# Design review: a minibinder against acylphosphatase

The target is acylphosphatase from Dehalococcoides mccartyi.

Target sequence: MHCLRAIVKGKVQGVYFRDFTRTQATRLGLCGYAKNLANGAEVEVVAEGDKDALLEFLDLLRSGPPRAEVKDVETSWETATANYSDFRIKH

Starting binder sequence: QLSLKDVLNEGLKGDPIEPIFKNVEVTAEPDEDYPDELYIKISFGDGADAYSIPKKNVDNFIKKLKKYIKNASKEEKEFIKAIIKALQ

A model of the two together, with the target as the first chain:
């Protein structure tokens, strides 16, 4: 069990990014959340699960949904907490 | 019976909306990439939501909001008024 924290930067709010993230995380069996940050240009993503699934998920974050323009993804690998039961859009 | 959440999700494109009534500021600007759309930002404390709406849909969306507001709570009325002000 691994934890990925990502800060996705760019035109990533108002483009279905959190919904895209939830859909892909759920398909990959990952739990956690995606939250829009107040600066309007960043989405915080926390995902826990299998390492190979997290690596595939990270590639999906770098691409984003069709309307998104992802400029950068800052990543941090953390100790999994197993505190999430699903993947949710966080407000 | 449609809730405010349902009216907003029907009219706005973006992640599912959850209305947050405190410390709300709403802006609407032409979208940089989609000139026939408005980019709407709803700021609430340490978070934000963003949406788009086709310019052609704005008048109908405002009409639906004005219809809802007649029976809305005080907090809902203030939220809806902020959205309408930003779109006009």

All structures and changes in binding described here come from computation, not measurement.

## Step 1: aspartate 33 to serine, phenylalanine 44 to glutamate

Binder Asp33, in a loop, forms a salt bridge with target Lys11 but lies near the like charge of target Glu69. Binder Phe44, on strand 2, grazes target His91.

The variant ranks lower than the start, which remains the running best. It has no reliable pose, though losing the salt bridge may outweigh any relief from repulsion.

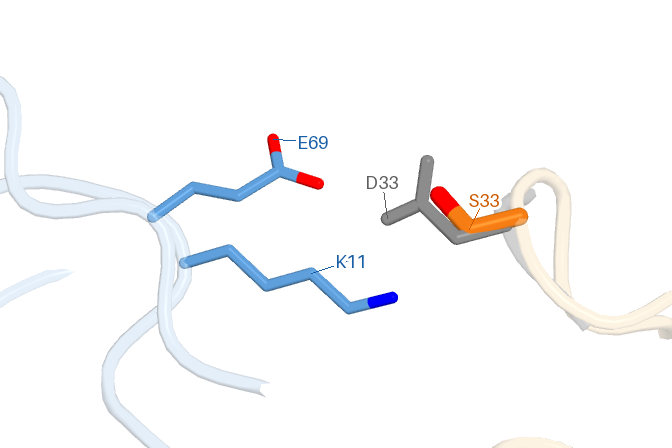
Aspartate 33 to serine, overlaid on the earlier pose near target Lys11 and Glu69, with the old side chain gray, the new one orange and target residues blue. In every panel, a dashed line is a polar contact in that particular model; only those that persist from model to model count as bonds in the text.

## Step 2: glutamate 18 to leucine, aspartate 49 to serine

Binder loop residue Glu18 rests against target His91. On binder strand 3, Asp49 hydrogen-bonds to that histidine and pairs with target Arg18.

The mutations are predicted to be deleterious together and are dropped. The binder's placement is uncertain, but serine cannot replace the charge pairing, a plausible cost.

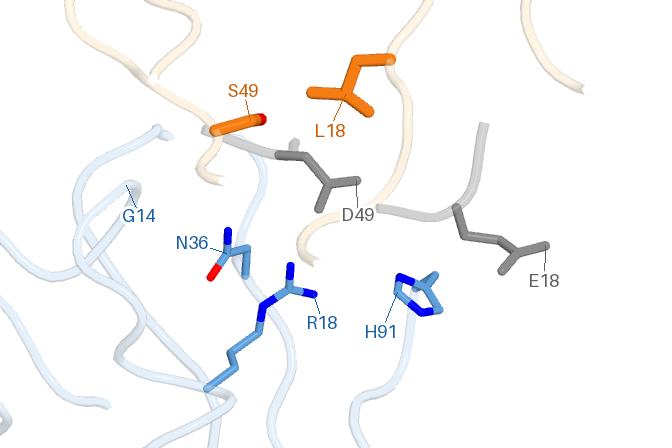
Aspartate 49 to serine and glutamate 18 to leucine, with target Arg18 and His91.

## Step 3: tyrosine 34 to glutamate, glutamate 37 to lysine, tyrosine 51 to isoleucine

Target Arg67 lies against binder loop residue Tyr34 and forms a salt bridge with Glu37 on binder strand 2. Binder Tyr51, on strand 3, brushes target Gly14.

This combination ranks lower and is set aside. No dependable pose emerges; lysine may turn attraction to the arginine into repulsion.

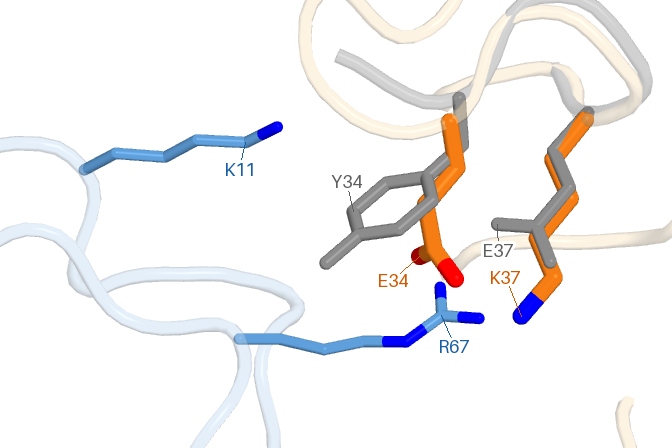
Tyrosine 34 to glutamate and glutamate 37 to lysine, overlaid on the earlier pose near target Lys11 and Arg67.

## Step 4: proline 16 to lysine, glycine 45 to glutamine, alanine 48 to leucine

In the binder's loops, Pro16 meets target Ile89 and Gly45 skims target Ala38. Binder Ala48, on strand 3, also contacts that alanine and makes a backbone hydrogen bond to target Asn36.

The predicted effect is deleterious, so the start stays. Without a trustworthy pose, altered loop shape and crowding by leucine are both possible causes.

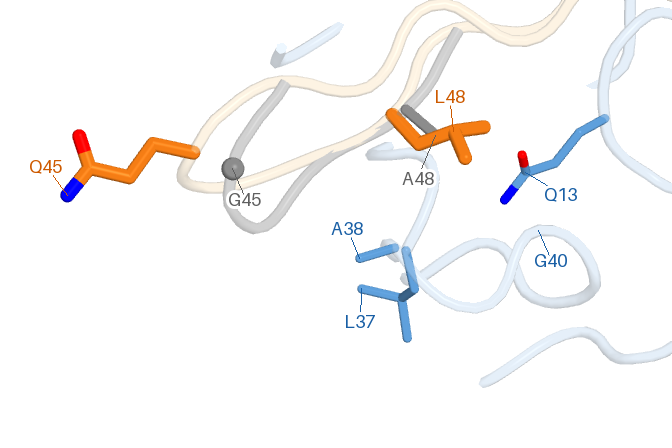
Alanine 48 to leucine and glycine 45 to glutamine, with target Leu37 and Ala38.

## Step 5: lysine 13 to tyrosine, tyrosine 39 to leucine, alanine 48 to valine

Binder loop residue Lys13 sits near the like charge of target Arg67. Binder Tyr39, on strand 2, hydrogen-bonds to the backbone of target Gln13, while binder Ala48 adjoins target Asn36 and Ala38.

The trio ranks lower and is discarded. Its contacts are unresolved. Leucine lacks tyrosine's hydrogen-bonding group, but no single mutation can be blamed.

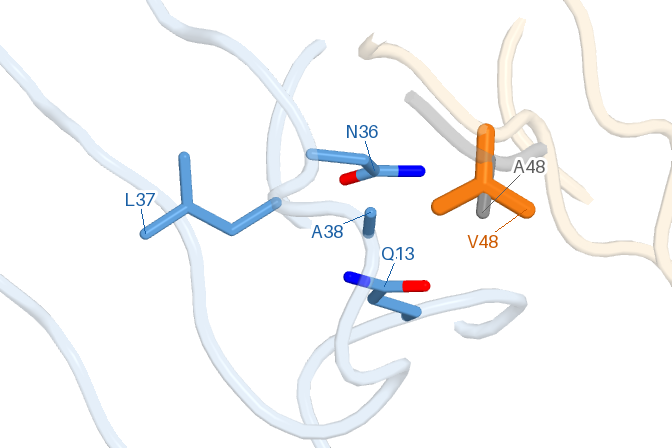
Alanine 48 to valine, with target Gln13, Asn36, Leu37 and Ala38.

## Step 6: alanine 48 to valine

Only binder Ala48 changes, where strand 3 bonds to target Asn36 and touches target Ala38.

The mutation is predicted to be beneficial and enters the running best. Valine keeps both interactions and adds packing against target Asn36, probably filling spare room. Binder Asp15 also gains a hydrogen bond to the backbone of target Phe17, and binder Pro16 reaches target Asp19. The loss in step 5 therefore likely involves the other mutations.

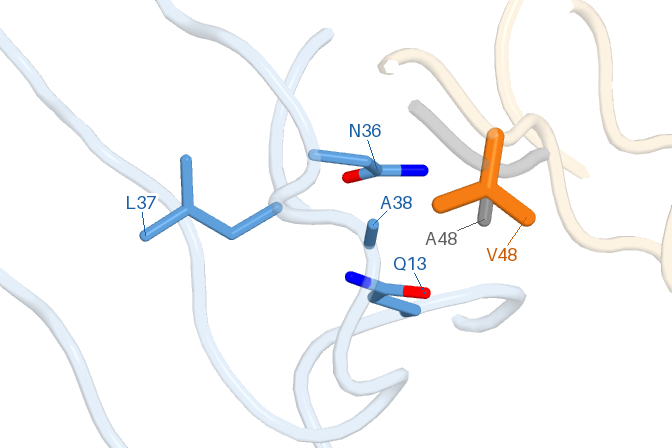
Alanine 48 to valine alone, with target Asn36 and Ala38.

## Step 7: tyrosine 39 to arginine, serine 52 to histidine

Binder Tyr39 bonds to the backbone of target Gln13, while Ser52, on binder strand 3, hardly reaches target Arg67.

The pair ranks higher and is carried forward. Arginine preserves the backbone bond. Histidine hydrogen-bonds to the backbone of target Gly14 and lies against target Tyr16 and Arg67, which may explain the gain, although neither mutation is tested alone.

The binder's loop contacts also shift: its Asp15 gains hydrogen bonds to target Gly14 and Asn36, its Lys13 and Gly14 release target Tyr16, and that lysine leaves the vicinity of target Arg67.

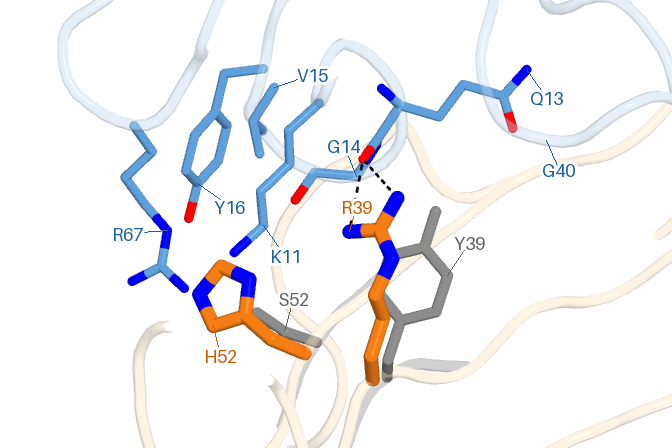
Tyrosine 39 to arginine and serine 52 to histidine, with target Gln13, Gly14, Tyr16 and Arg67.

## Step 8: proline 16 to tyrosine, glutamate 37 to tryptophan, valine 48 to phenylalanine

Binder Pro16 touches target Asp19 and Ile89, binder Glu37 pairs with target Arg67, and binder Val48 fits against target Asn36.

The variant ranks far lower and is dropped. It cannot be placed reliably. Bulky rings may overcrowd these sites, and tryptophan cannot keep the salt bridge.

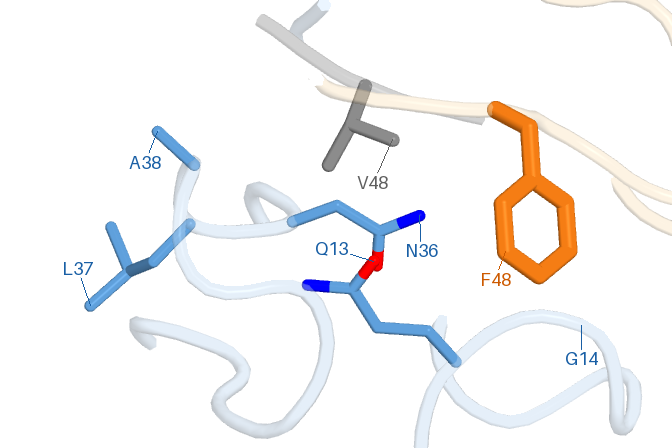
Valine 48 to phenylalanine, with target Gln13, Asn36 and Ala38.

## Step 9: aspartate 49 to glutamate, alanine 50 to glutamine

On strand 3, binder Asp49 engages target Arg18 and His91, and binder Ala50 touches target Gln13.

Together the mutations are predicted to be beneficial, and both are kept. Glutamate retains the salt bridge and hydrogen bond while adding packing against target His91. Glutamine adds hydrogen bonds to target Gln13 and the backbone of target Gly40. Longer polar side chains seem to reach this surface better, though their contributions cannot be separated.

The binder loop around Asp15 largely returns to its contacts from before step 7, and binder Ile20 loses touch with target His91.

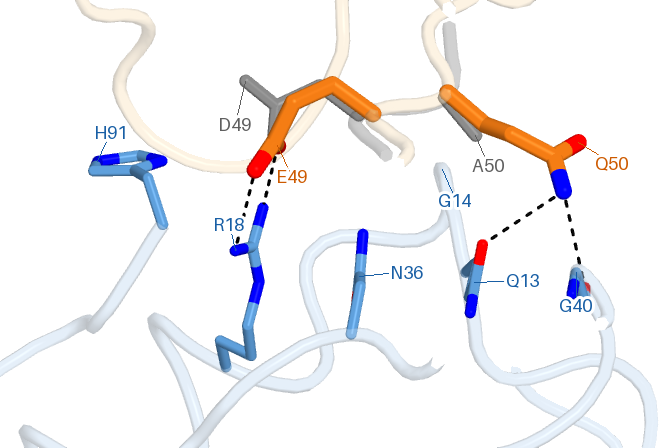
Alanine 50 to glutamine and aspartate 49 to glutamate, with target Gln13, Arg18, Gly40 and His91.

## Step 10: glutamate 49 to arginine

Binder Glu49 forms a salt bridge with target Arg18 and a hydrogen bond with target His91.

The prediction is strongly deleterious, so glutamate stays. Although no credible pose results, this single mutation suggests that a positive charge is poorly tolerated beside the target's arginine.

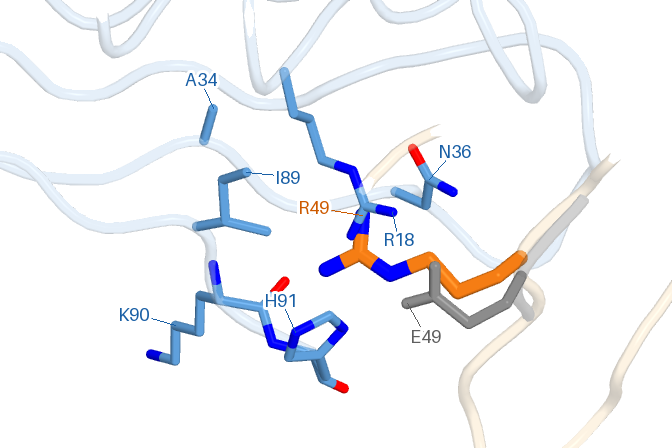
Glutamate 49 to arginine, overlaid on the earlier pose near target Arg18, Lys90 and His91.

## Step 11: aspartate 15 to isoleucine, tyrosine 34 to methionine

Binder loop residue Asp15 lies against target Tyr16, pairs with target Arg18, and hydrogen-bonds to the target backbone at Arg18 and Asp19. Binder Tyr34 leans on target Arg67.

The pair ranks far lower and is not retained. The pose is uncertain, but isoleucine's hydrocarbon side chain cannot reproduce aspartate's polar network, a likely contributor.

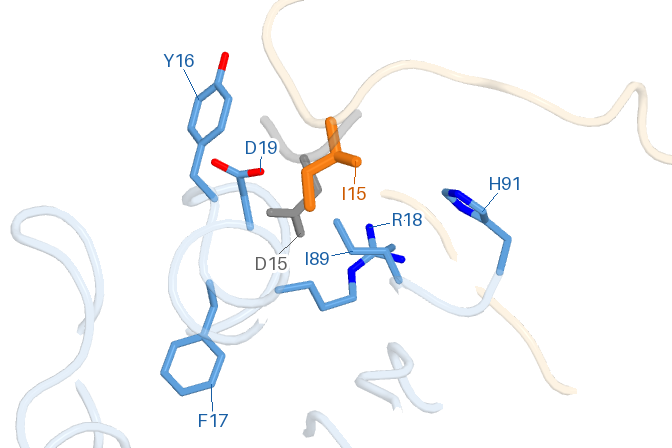
Aspartate 15 to isoleucine, with target Tyr16, Phe17, Arg18 and Asp19.

## Step 12: aspartate 15 to lysine, phenylalanine 44 to alanine

Binder Asp15 pairs with target Arg18, and binder Phe44 now rests against target His91.

Predicted to be strongly deleterious, this variant is also dropped. Its placement is unresolved; charge reversal and lost aromatic packing could both matter.

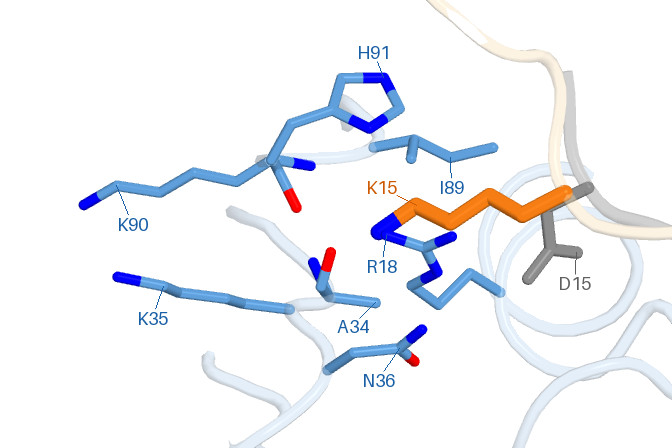
Aspartate 15 to lysine, overlaid on the earlier pose near target Arg18, Asn36 and His91.

## Step 13: glutamate 49 to arginine, tyrosine 51 to alanine

Binder Glu49 links target Arg18 and His91, whereas binder Tyr51 has only glancing contact with target Gly14.

The variant ranks far lower, leaving the running best unchanged. It yields no convincing pose. Given step 10, the arginine could account for the loss, so little is learned about the alanine.

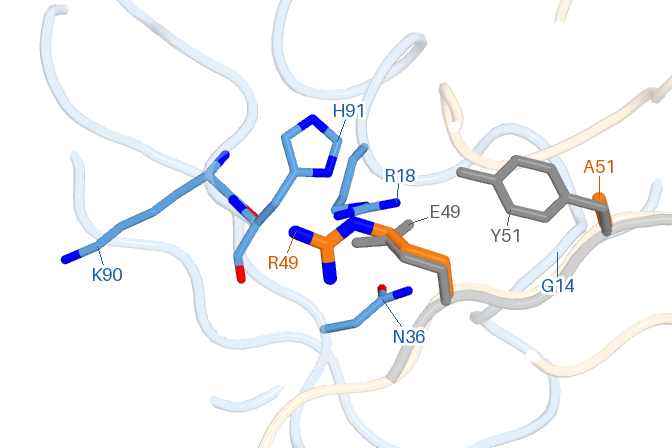
Glutamate 49 to arginine and tyrosine 51 to alanine, overlaid on the earlier pose near target Gly14, Arg18 and His91.

## Step 14: isoleucine 17 to valine

Binder Ile17 sits in a loop and makes no persistent target contact.

The mutation is predicted to be roughly neutral and is not adopted. Valine likewise stays clear of the target, which probably explains the small effect.

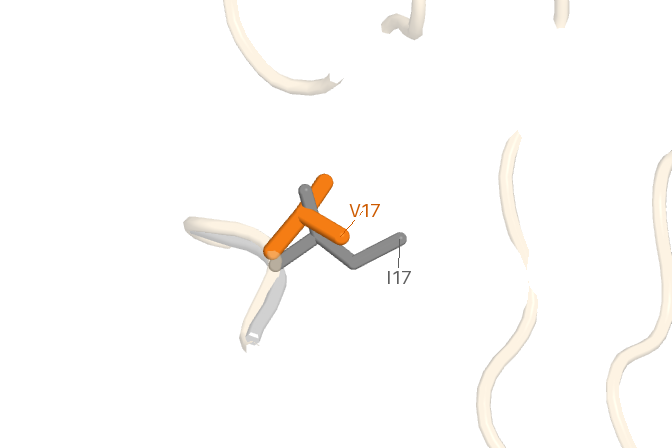
Isoleucine 17 to valine, with no target residue close enough to draw.

## Step 15: glutamate 29 to lysine, glutamate 32 to lysine, isoleucine 42 to phenylalanine

These binder positions lie on strand 1, in a loop and on strand 2, respectively. None consistently touches the target.

The trio ranks higher and joins the running best. The new side chains make no lasting target contact either, but binder Tyr34 gains a hydrogen bond to the backbone of target Arg67, and binder Arg39 recovers one to the backbone of target Gln13. An indirect effect through fold or overall charge is possible; the contacts do not establish the cause.

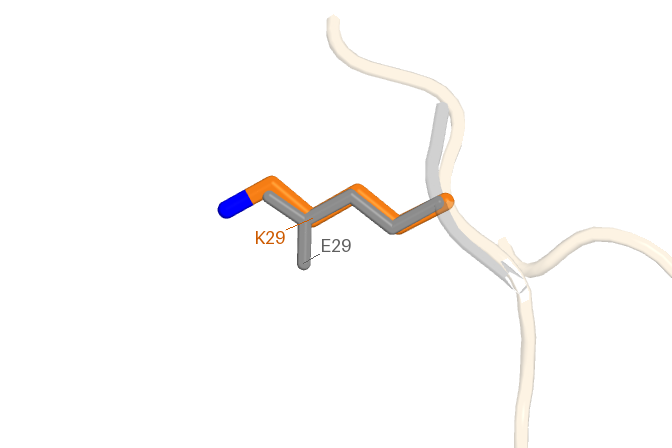
Glutamate 29 to lysine, with no target residue near enough to show.

## Step 16: aspartate 15 to threonine, glutamine 50 to tyrosine, phenylalanine 79 to lysine

Binder Asp15 bonds to target Arg18 and Asp19, and binder Gln50 to target Gln13 and Gly40. Phe79, on binder helix 3, has no regular target partner.

The set is predicted to be strongly deleterious and is discarded. With no reliable pose, disrupted polar contacts are a reasonable guess, though the lysine might also disturb the fold.

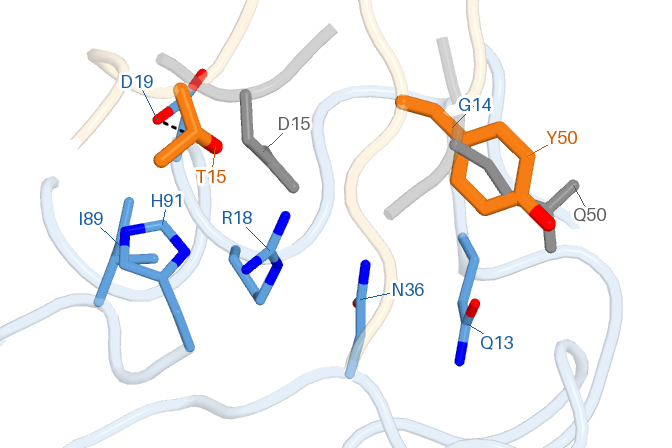
Aspartate 15 to threonine and glutamine 50 to tyrosine, with target Gln13, Arg18 and Asp19.

## Step 17: lysine 13 to tyrosine

Binder Lys13 lies against target Tyr16, close to the positive charge of target Arg67.

The variant ranks lower, so lysine stays. Tyrosine keeps the packing and removes the like-charge pairing, while binder His52 gains contact with target Gly14. These contacts do not explain the loss.

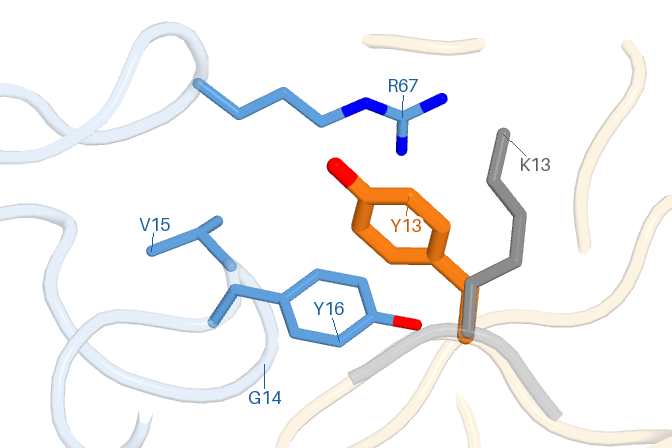
Lysine 13 to tyrosine, with target Gly14, Tyr16 and Arg67.

## Step 18: aspartate 15 to tyrosine, glutamine 50 to asparagine

Binder Asp15 engages target Tyr16, Arg18 and Asp19, while binder Gln50 spans target Gln13 and Gly40.

The pair ranks far lower and is dropped. Its pose is uncertain. Tyrosine replaces a compact acid with a neutral ring, and asparagine may be too short to keep glutamine's bonds.

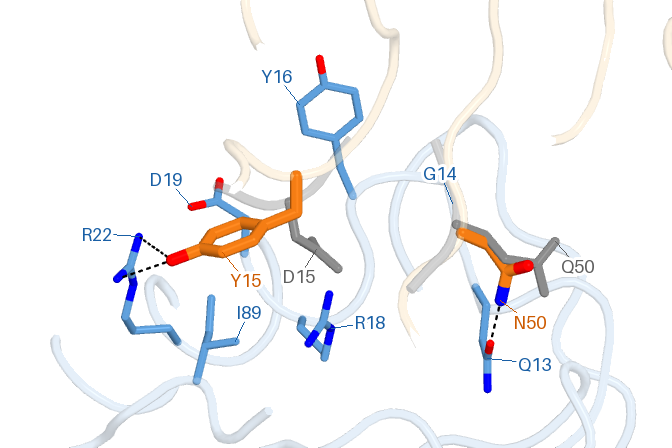
Aspartate 15 to tyrosine and glutamine 50 to asparagine, with target Gln13, Tyr16, Arg18 and Asp19.

## The final design

The overall best carries the mutations of steps 6, 7, 9 and 15. It ranks far higher than the start, and its interface is predicted with confidence.

Final binder sequence: QLSLKDVLNEGLKGDPIEPIFKNVEVTAKPDKDYPDELRIKFSFGDGVEQYHIPKKNVDNFIKKLKKYIKNASKEEKEFIKAIIKALQ

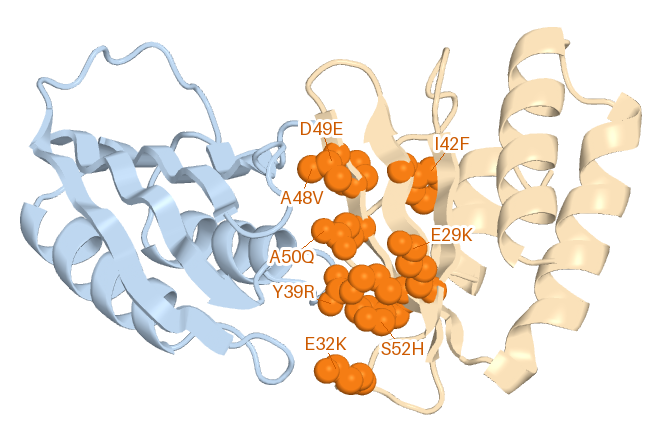
The final complex, with the target pale blue, the binder pale orange and side chains that differ from the start as orange spheres.

## What the predictions favor

The predictions favor acids at binder positions 15 and 49, both paired with target Arg18. Arginine at 49 is strongly deleterious by itself. Every variant lacking binder Asp15 ranks far lower, though each carries other mutations.

Along binder strand 3, the favored pattern is valine at 48 against target Asn36 and Ala38, then glutamate at 49, glutamine at 50 and histidine at 52 as hydrogen-bonding partners. Only valine's benefit is isolated. Around them, the best model retains binder Asp33 against target Lys11, binder Tyr34 and Glu37 against target Arg67, and binder Arg39 at the backbone of target Gln13.

The predictions argue against removing or reversing the binder's interface acids, and against tyrosine at its position 13. More tentatively, since the evidence comes from combined mutations, they disfavor replacing binder Pro16 or placing anything larger than valine at position 48.